The surface that the binder covered on its target, a bacterial DUF433 domain-containing protein, was largely helical and rich in leucine and alanine, bordered by a short connecting loop and by a longer loop toward the C-terminus. The binder was a helical minibinder of 68 residues. All structures were computed rather than measured, and each reported shift in binding reflects how a structure prediction model scored that variant's interface.

Target sequence: MSLTTGLLNRITQTPGQCGGRPCIRGMRIRATDILEMLAENVSVTEILEDFPDLELADIQACLLFAARRTDFPNCSNDKNSINSTSPSASCRSA

Starting binder sequence: SPMLERAKKLAKKLVPKVSPEEARTITLRVNALDNFAKQMGEEMAAMIDLMASPMLSSLETIEKRVNN

Modelled complex:
């Protein structure tokens, strides 16, 4: 099992939890919460101390998950969210 | 990390050319990875490149959109 596949399994998205947003291993901590802390210069060590249930691999998973999202917000001019998976709805590259 | 540095440069070019919400998302993701990379040092270099590569690809797609 590759390192990246095992990391992404740590990100869960369950309806009714965290508003259905991506969270860490079913916890009430959203992936974006970790990203915001890192972007504000909160150290990895401080994050792990503040949230003892978190592991370094959870932080890595948040970063990898965010980096791999193919539905980046560049599809804002497409009115059909269902069609976002259609080739013709790939943000009409035009 | 060469991929991260390329992603950072491209993000700087794109932020003024995209919507405010998209600029915030780009900045958040790049800064989070950059700060993580600075703290983890060389022993995590391969992991940082693995995370930076898809980030750079996503930004290049946005660049093509804003340039035509």
């Amino acid at each position: 099992m590759s390192l990246t596949t095992g990391l992404l399994n740590r990100i869960t998205q369950t309806p009714g939890q965290c508003g259905g947003r991506p969270c860490i291993r079913g916890m009430r901590i959203r992936a974006t919460d970790i990203l915001e802390m890192l972007a504000e210069n909160v150290s990895v060590t401080e994050i792990l101390e503040d949230f003892p249930d978190l592991e370094l691999a959870d932080i890595q998973a948040c970063l990898l998950f965010a980096a791999r999202r193919t539905d980046f917000p560049n599809c804002s001019n497409d009115k059909n969210s269902i069609n976002s998976t259609s080739p013709s709805a790939s943000c009409r590259s035009a | 990390s060469p991929m991260l540095e390329r992603a950072k440069k491209l993000a700087k070019k794109l932020v003024p050319k995209v919507s405010p919400e998209e600029a915030r998302t780009i900045t958040l993701r790049v800064n989070a990875l950059d700060n993580f990379a600075k703290q983890m040092g060389e022993e995590m270099a391969a992991m940082i490149d693995l995370m930076a590569s898809p980030m750079l690809s996503s930004l290049e797609t946005i660049e093509k959109r804003v340039n035509n």

At the start, Phe36 in binder helix 2 lay among target Val44, Leu56, Ile59, Gln60 and Leu63, and binder Asn35 hydrogen-bonded to the backbone of target Leu38 and Ala39. The early turns of that helix rested against target Phe72, while helix 3 ran from target Leu3 and Leu7 past Ala67 to Asn74. Each variant was made from, and compared with, the best design up to that point, called the parent.

R29H replaced a helix 2 arginine that hydrogen-bonded to the backbone of target Ala66, touched Ala66 and Phe72, and sat near target Arg69. Predicted affinity was higher, and the variant became the parent. Histidine kept both interactions with Ala66 but left Phe72, and binder Ser58 reached target Thr70. Preserving the hydrogen bond while removing a positive charge beside Arg69 probably helped.

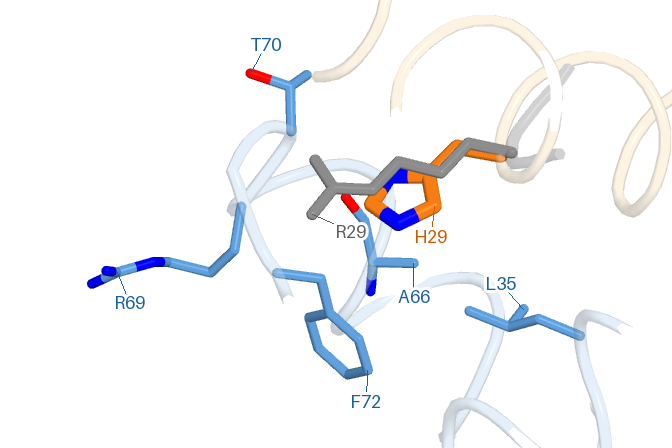
R29H near target Ala66, Arg69, Thr70 and Phe72, with the old side chain gray, the new one orange and target residues blue. These views use one predicted model apiece and draw its polar contacts as dashes; the text follows the consensus of the predictions, so the two can differ.

L33S altered a helix 2 leucine that rested against target Leu63. The variant was far inferior by the score. The model could not place it on the target with confidence, so its contacts were unknown. A small polar serine presumably left a gap in the hydrophobic center of the interface.

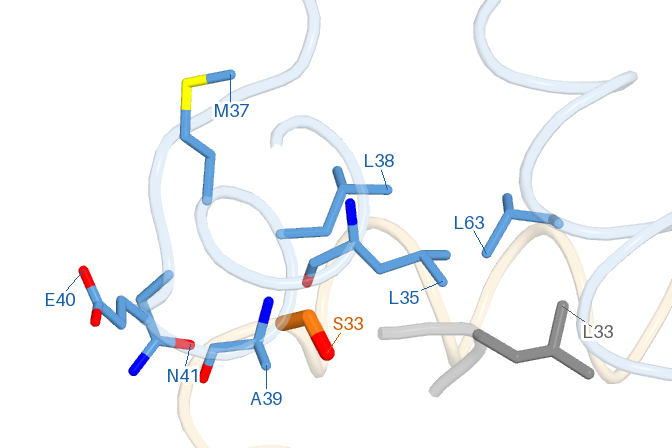
L33S superimposed on the parent's pose, near target Leu35, Leu38 and Leu63.

In helix 3, P54D exchanged a proline that contacted target Ala67 and Arg68. Predicted affinity was essentially unchanged, and the parent was retained. The aspartate formed a salt bridge with Arg68 but no longer met Ala67. The new charge pair may have done no more than offset the lost nonpolar contact.

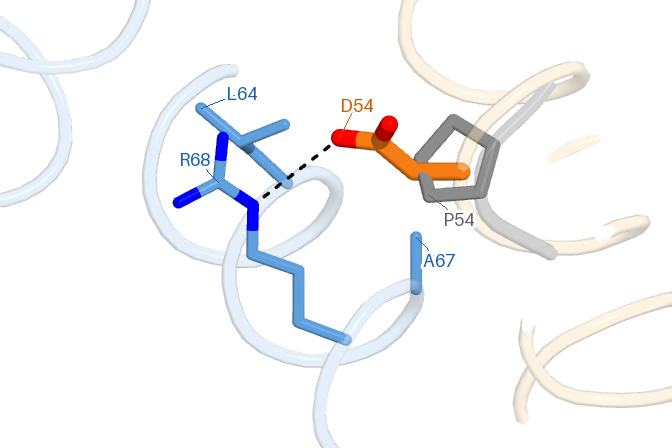
P54D with target Leu64, Ala67 and Arg68.

M40Q changed the loop between helices 2 and 3, where the methionine leaned on target Val44. This variant was superior by the score and was carried forward. Glutamine only grazed Val44, so the contacts did not explain the gain. A polar amide may simply have suited this loop better than a hydrophobic side chain.

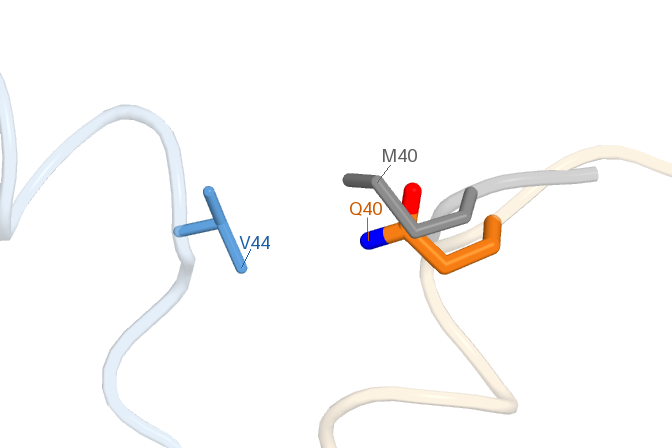
M40Q beside target Val44.

L50E put an acid in place of a helix 3 leucine that touched target Thr4. Predicted affinity was lower, and the change was dropped. The glutamate lay against target Leu3 instead, and binder Pro54 lost contact with target Arg68. A carboxylate was probably a poor partner for the nonpolar surface near the target's N-terminus.

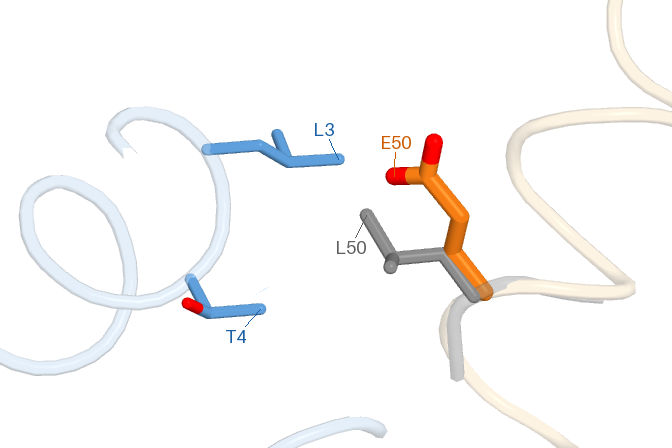
L50E with target Leu3 and Thr4.

E21L+L28V+P54R spanned both interface helices. In the parent, binder Glu21 touched target Pro73, Leu28 met target Leu35 and Glu36, and Pro54 met target Ala67 and Arg68. The combination was inferior by the score. Leu21 had no stable partner, while Val28 and Arg54 kept their predecessors' contacts, which placed Arg54 near the like charge of Arg68. Binder Arg24 also gained a salt bridge to target Glu36. Repulsion and a looser hold on Pro73 were plausible costs, but no single change could be blamed.

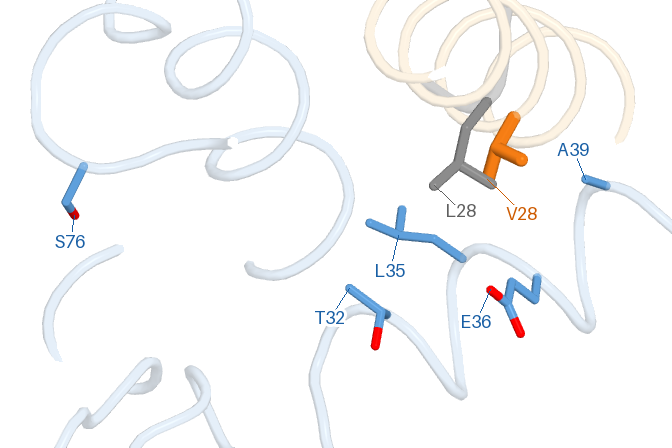
L28V with target Thr32, Leu35, Glu36 and Ala39.

L33T+L50K+L59E replaced binder leucines that contacted target Leu63, Thr4 and Thr70, respectively. Predicted affinity was much lower, and no reliable binding arrangement emerged. The individual effects could not be separated, although the result agreed with the earlier losses from polar side chains at binder positions 33 and 50.

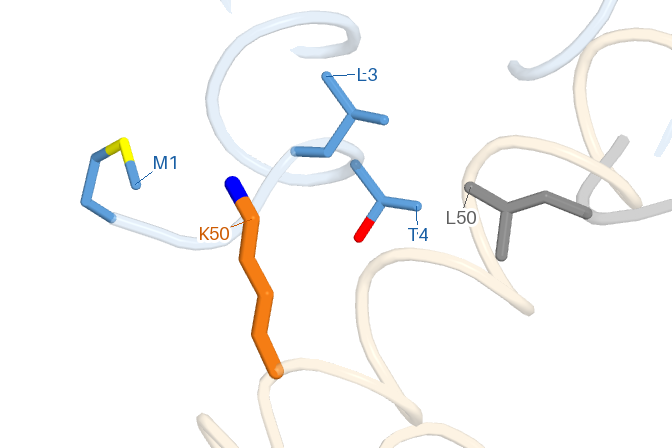
L50K superimposed on the parent's pose, near target Met1, Leu3 and Thr4.

K13E+K17R+E42P involved two lysines in helix 1 and a glutamate at the start of helix 3, none in consistent contact with the target. The variant proved superior by the score, and all three changes entered the parent. The new residues also stayed off the target, and binder Thr25 lost contact with target Thr70, so the interface offered no clear explanation. An effect on the binder's own fold was possible, since proline often suits the first turn of a helix, but no change was tested alone.

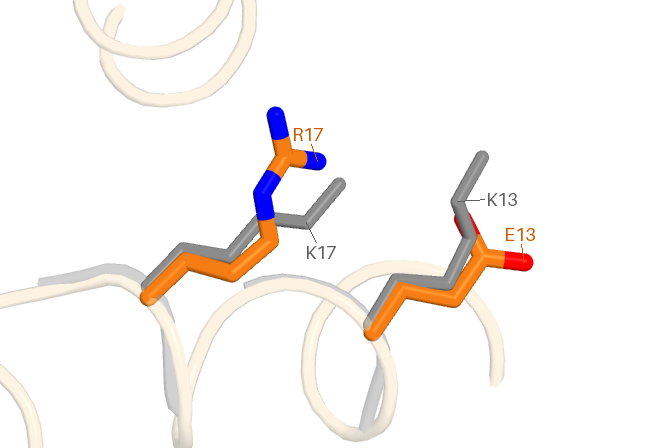
K13E and K17R, with no target residue near enough to be drawn.

I26H replaced a helix 2 isoleucine that only brushed target Thr70. It gave a lower predicted affinity and was not kept. The histidine made no lasting target contact, and binder Glu21 and Met51 parted from target Pro73 and Gln60, respectively. Isoleucine may have mattered more for supporting the surrounding structure than for its own slight contact.

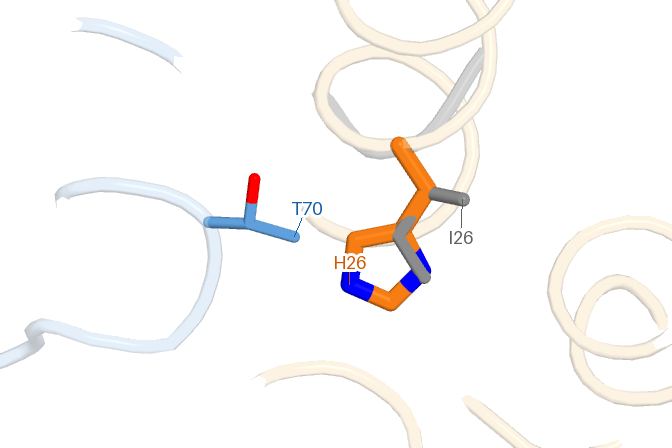
I26H beside target Thr70.

L59F enlarged a helix 3 leucine that sat against target Thr70. By the score, this variant was inferior. Phenylalanine still touched Thr70, but two hydrogen bonds of the parent disappeared, from binder His29 to Thr70 and from binder Ser58 to target Asp71. The bulkier ring likely disturbed the fit of this target loop.

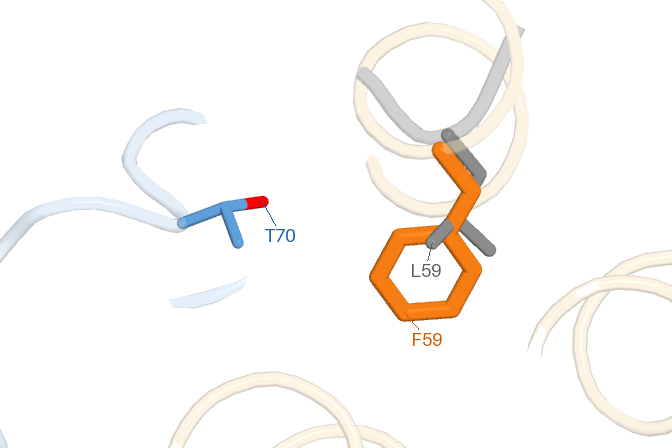
L59F beside target Thr70.

M47A shortened the helix 3 methionine that reached target Leu3 and Leu7. Predicted affinity was lower than the parent's. Alanine had no persistent target contact, although binder Leu50 now met Leu3. A methyl group was apparently too short to supply useful hydrophobic contact from this position.

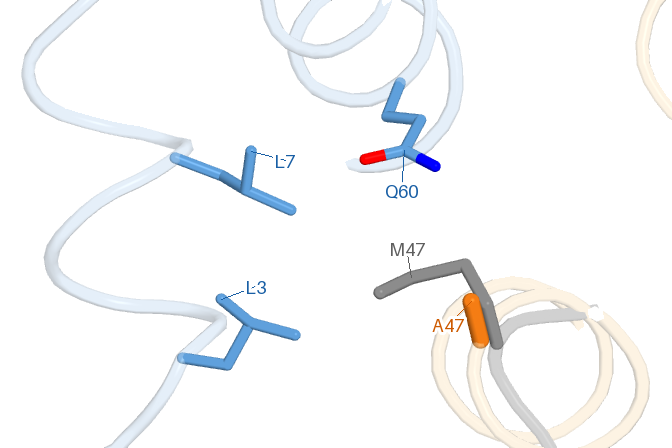
M47A with target Leu3, Leu7 and Gln60.

L28I substituted an isomer for the helix 2 leucine lying on target Leu35 and Glu36. The result was inferior by the score. Isoleucine kept both partners, and binder Ala32 gained contact with target Ala39, leaving the loss unexplained by contacts. Branching at the beta carbon, shared with the valine tried earlier, may have fitted this helical site less well.

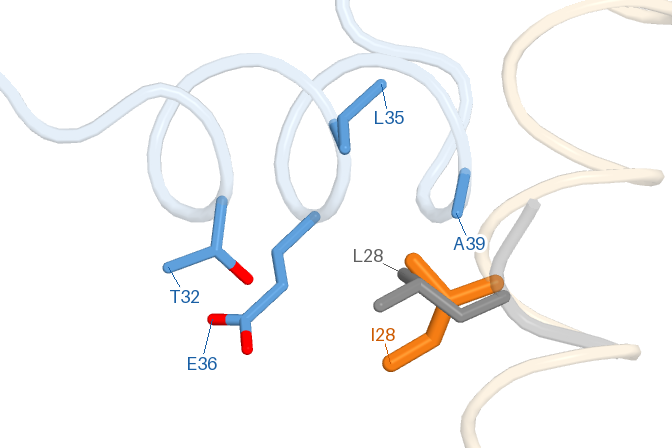
L28I with target Thr32, Leu35, Glu36 and Ala39.

H29R restored the starting residue where histidine now touched target Ala66 and hydrogen-bonded to its backbone and to target Thr70. The reversal lowered predicted affinity, so histidine stayed. Arginine still touched Ala66 but bonded to the backbone of target Arg69 instead. Binder Glu22, Thr25 and Ile26 regained target Phe72, while binder Ser58 lost target Thr70 and Asp71. This suggested that position 29 influenced how the target loop lay, and that renewed contact with Phe72 did not repay the lost hydrogen bonds.

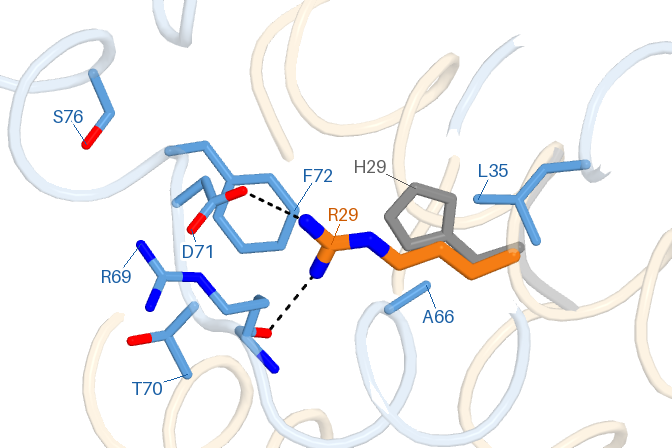
H29R with target Ala66, Arg69, Thr70, Asp71 and Phe72.

M47L placed leucine where the methionine contacted target Leu3 and Leu7. The variant was about level with the parent by the score and was not adopted. Leucine touched target Gln60 instead, and binder Thr25 gained a hydrogen bond to the backbone of target Asn74. Taken with M47A, this implied that a sizeable nonpolar side chain mattered more than its particular partners.

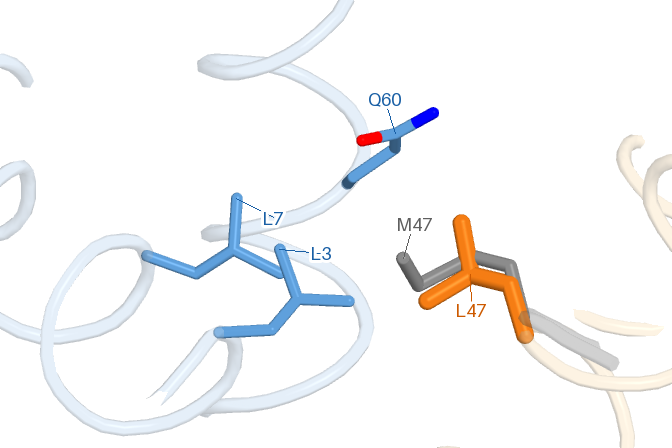
M47L with target Leu3, Leu7 and Gln60.

H29R+N35Y+Q40I changed the histidine bonded to target Ala66 and Thr70, the helix 2 asparagine bonded to the backbone of target Leu38 and Ala39, and the loop glutamine that skimmed target Val44. Predicted affinity was far lower, and the complex could not be modelled with confidence. H29R alone had cost less, so the other changes probably added to the loss, perhaps because tyrosine could not reproduce the compact amide's hydrogen bonds. Neither was tested separately.

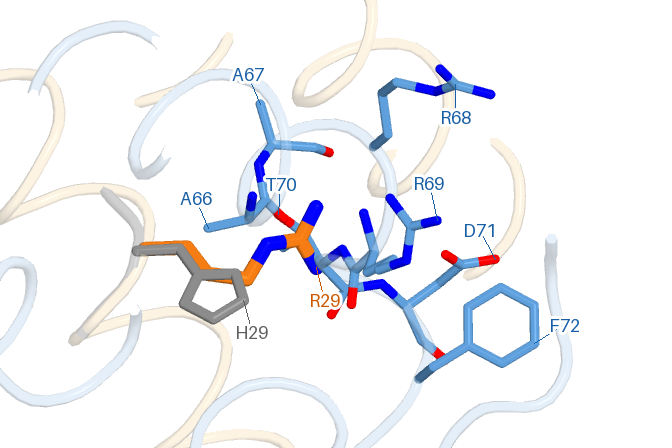
H29R from the combined variant, superimposed on the parent's pose near target Ala66 through Phe72.

Q39N trimmed a methylene from the glutamine at the end of helix 2, which touched target Ser43 and hydrogen-bonded to the backbone of target Val44. There was little difference in predicted affinity, and the parent stood. Asparagine held neither contact, suggesting that these peripheral interactions contributed little.

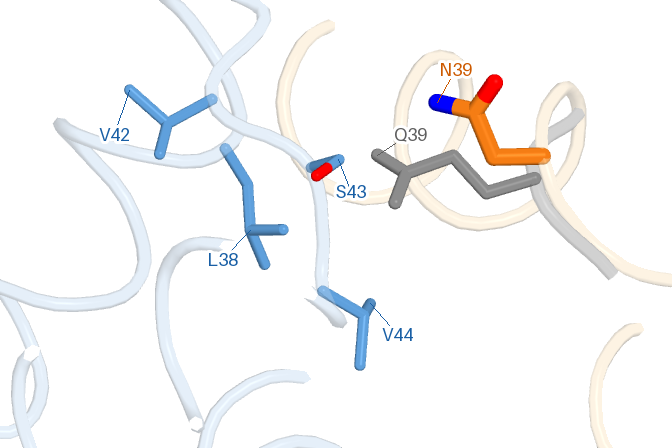
Q39N with target Leu38, Val42, Ser43 and Val44.

I26E introduced a negative charge at the helix 2 isoleucine that lightly touched target Thr70. This variant was markedly inferior by the score. Glutamate also made only glancing contact with Thr70, but binder His29 lost its hydrogen bonds to both target Ala66 and Thr70. With histidine also disfavored at position 26, the site seemed to need a nonpolar residue, and a charge one turn from His29 may have been especially disruptive.

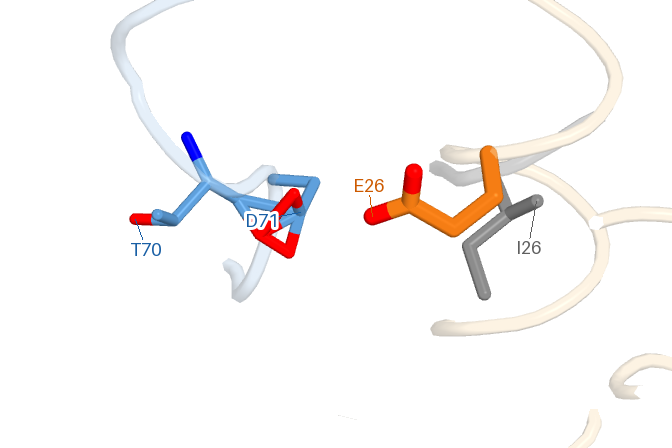
I26E with target Thr70 and Asp71.

M51F exchanged the helix 3 methionine nestled among target Gln60, Leu63 and Leu64. A lower predicted affinity followed, and methionine was retained. Phenylalanine kept the same partners, but binder Met47 lost target Leu7. The rigid ring probably adapted to this surface less well than the flexible methionine.

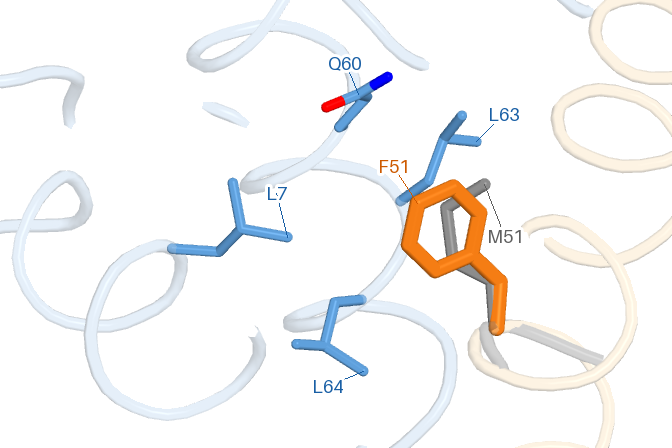
M51F with target Leu7, Gln60, Leu63 and Leu64.

H29M put a nonpolar side chain in place of the histidine that hydrogen-bonded to target Ala66 and Thr70. Predicted affinity was much lower. Methionine touched both residues but bonded to neither, while binder Ser58 lost its hydrogen bond to target Asp71 and binder Leu59 left Thr70. Since arginine, which kept a backbone hydrogen bond, had cost less, polar bonding appeared more important here than filling space.

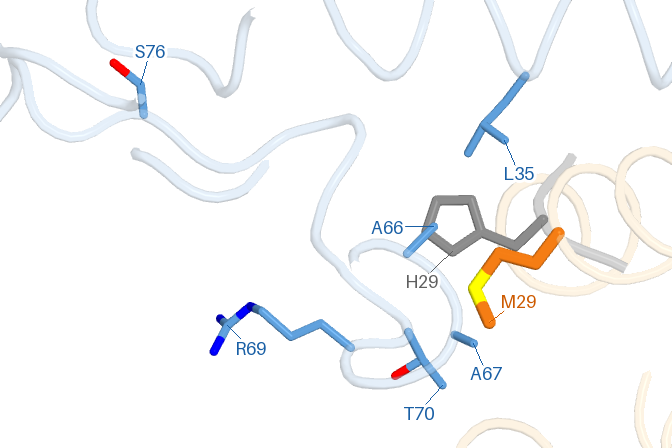
H29M with target Ala66, Ala67, Arg69 and Thr70.

The best design overall carried K13E+K17R+R29H+M40Q+E42P. It was far superior to the starting design by the score, and its interface was predicted with confidence.

Final binder sequence: SPMLERAKKLAKELVPRVSPEEARTITLHVNALDNFAKQQGPEMAAMIDLMASPMLSSLETIEKRVNN

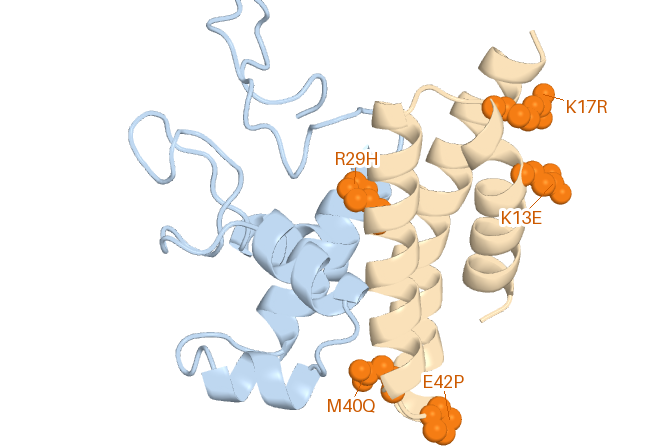
The final complex, with the target pale blue, the binder pale orange and side chains that differ from the start shown as orange spheres.

Taken together, the predictions favored a binder that covered the target's helices with hydrophobic side chains and held the adjoining loop with hydrogen bonds. Binder Leu33, Phe36 and Met51 surrounded target Leu63, and binder Asn35 bonded to the backbone of target Leu38 and Ala39, although Phe36 was never varied and Asn35 never alone. Among the residues tried in the binder, the model preferred leucine at 28, 33, 50 and 59, isoleucine at 26, methionine at 51, and methionine or leucine at 47. The clearest polar preference was for histidine at 29, bonded to target Ala66 and Thr70 and accompanied by binder Ser58 bonded to target Ala67 and Asp71. Glutamine at 40 and the joint changes at 13, 17 and 42 were also favored, despite little or no target contact.

The predictions argued against polar or charged residues at binder positions 26, 33 and 50, beta-branching at 28, truncation at 47, phenylalanine at 51 or 59, and loss of hydrogen bonding at 29. They were more tolerant at the edges, where neither a new salt bridge from position 54 nor a lost hydrogen bond from position 39 made an appreciable difference to predicted affinity.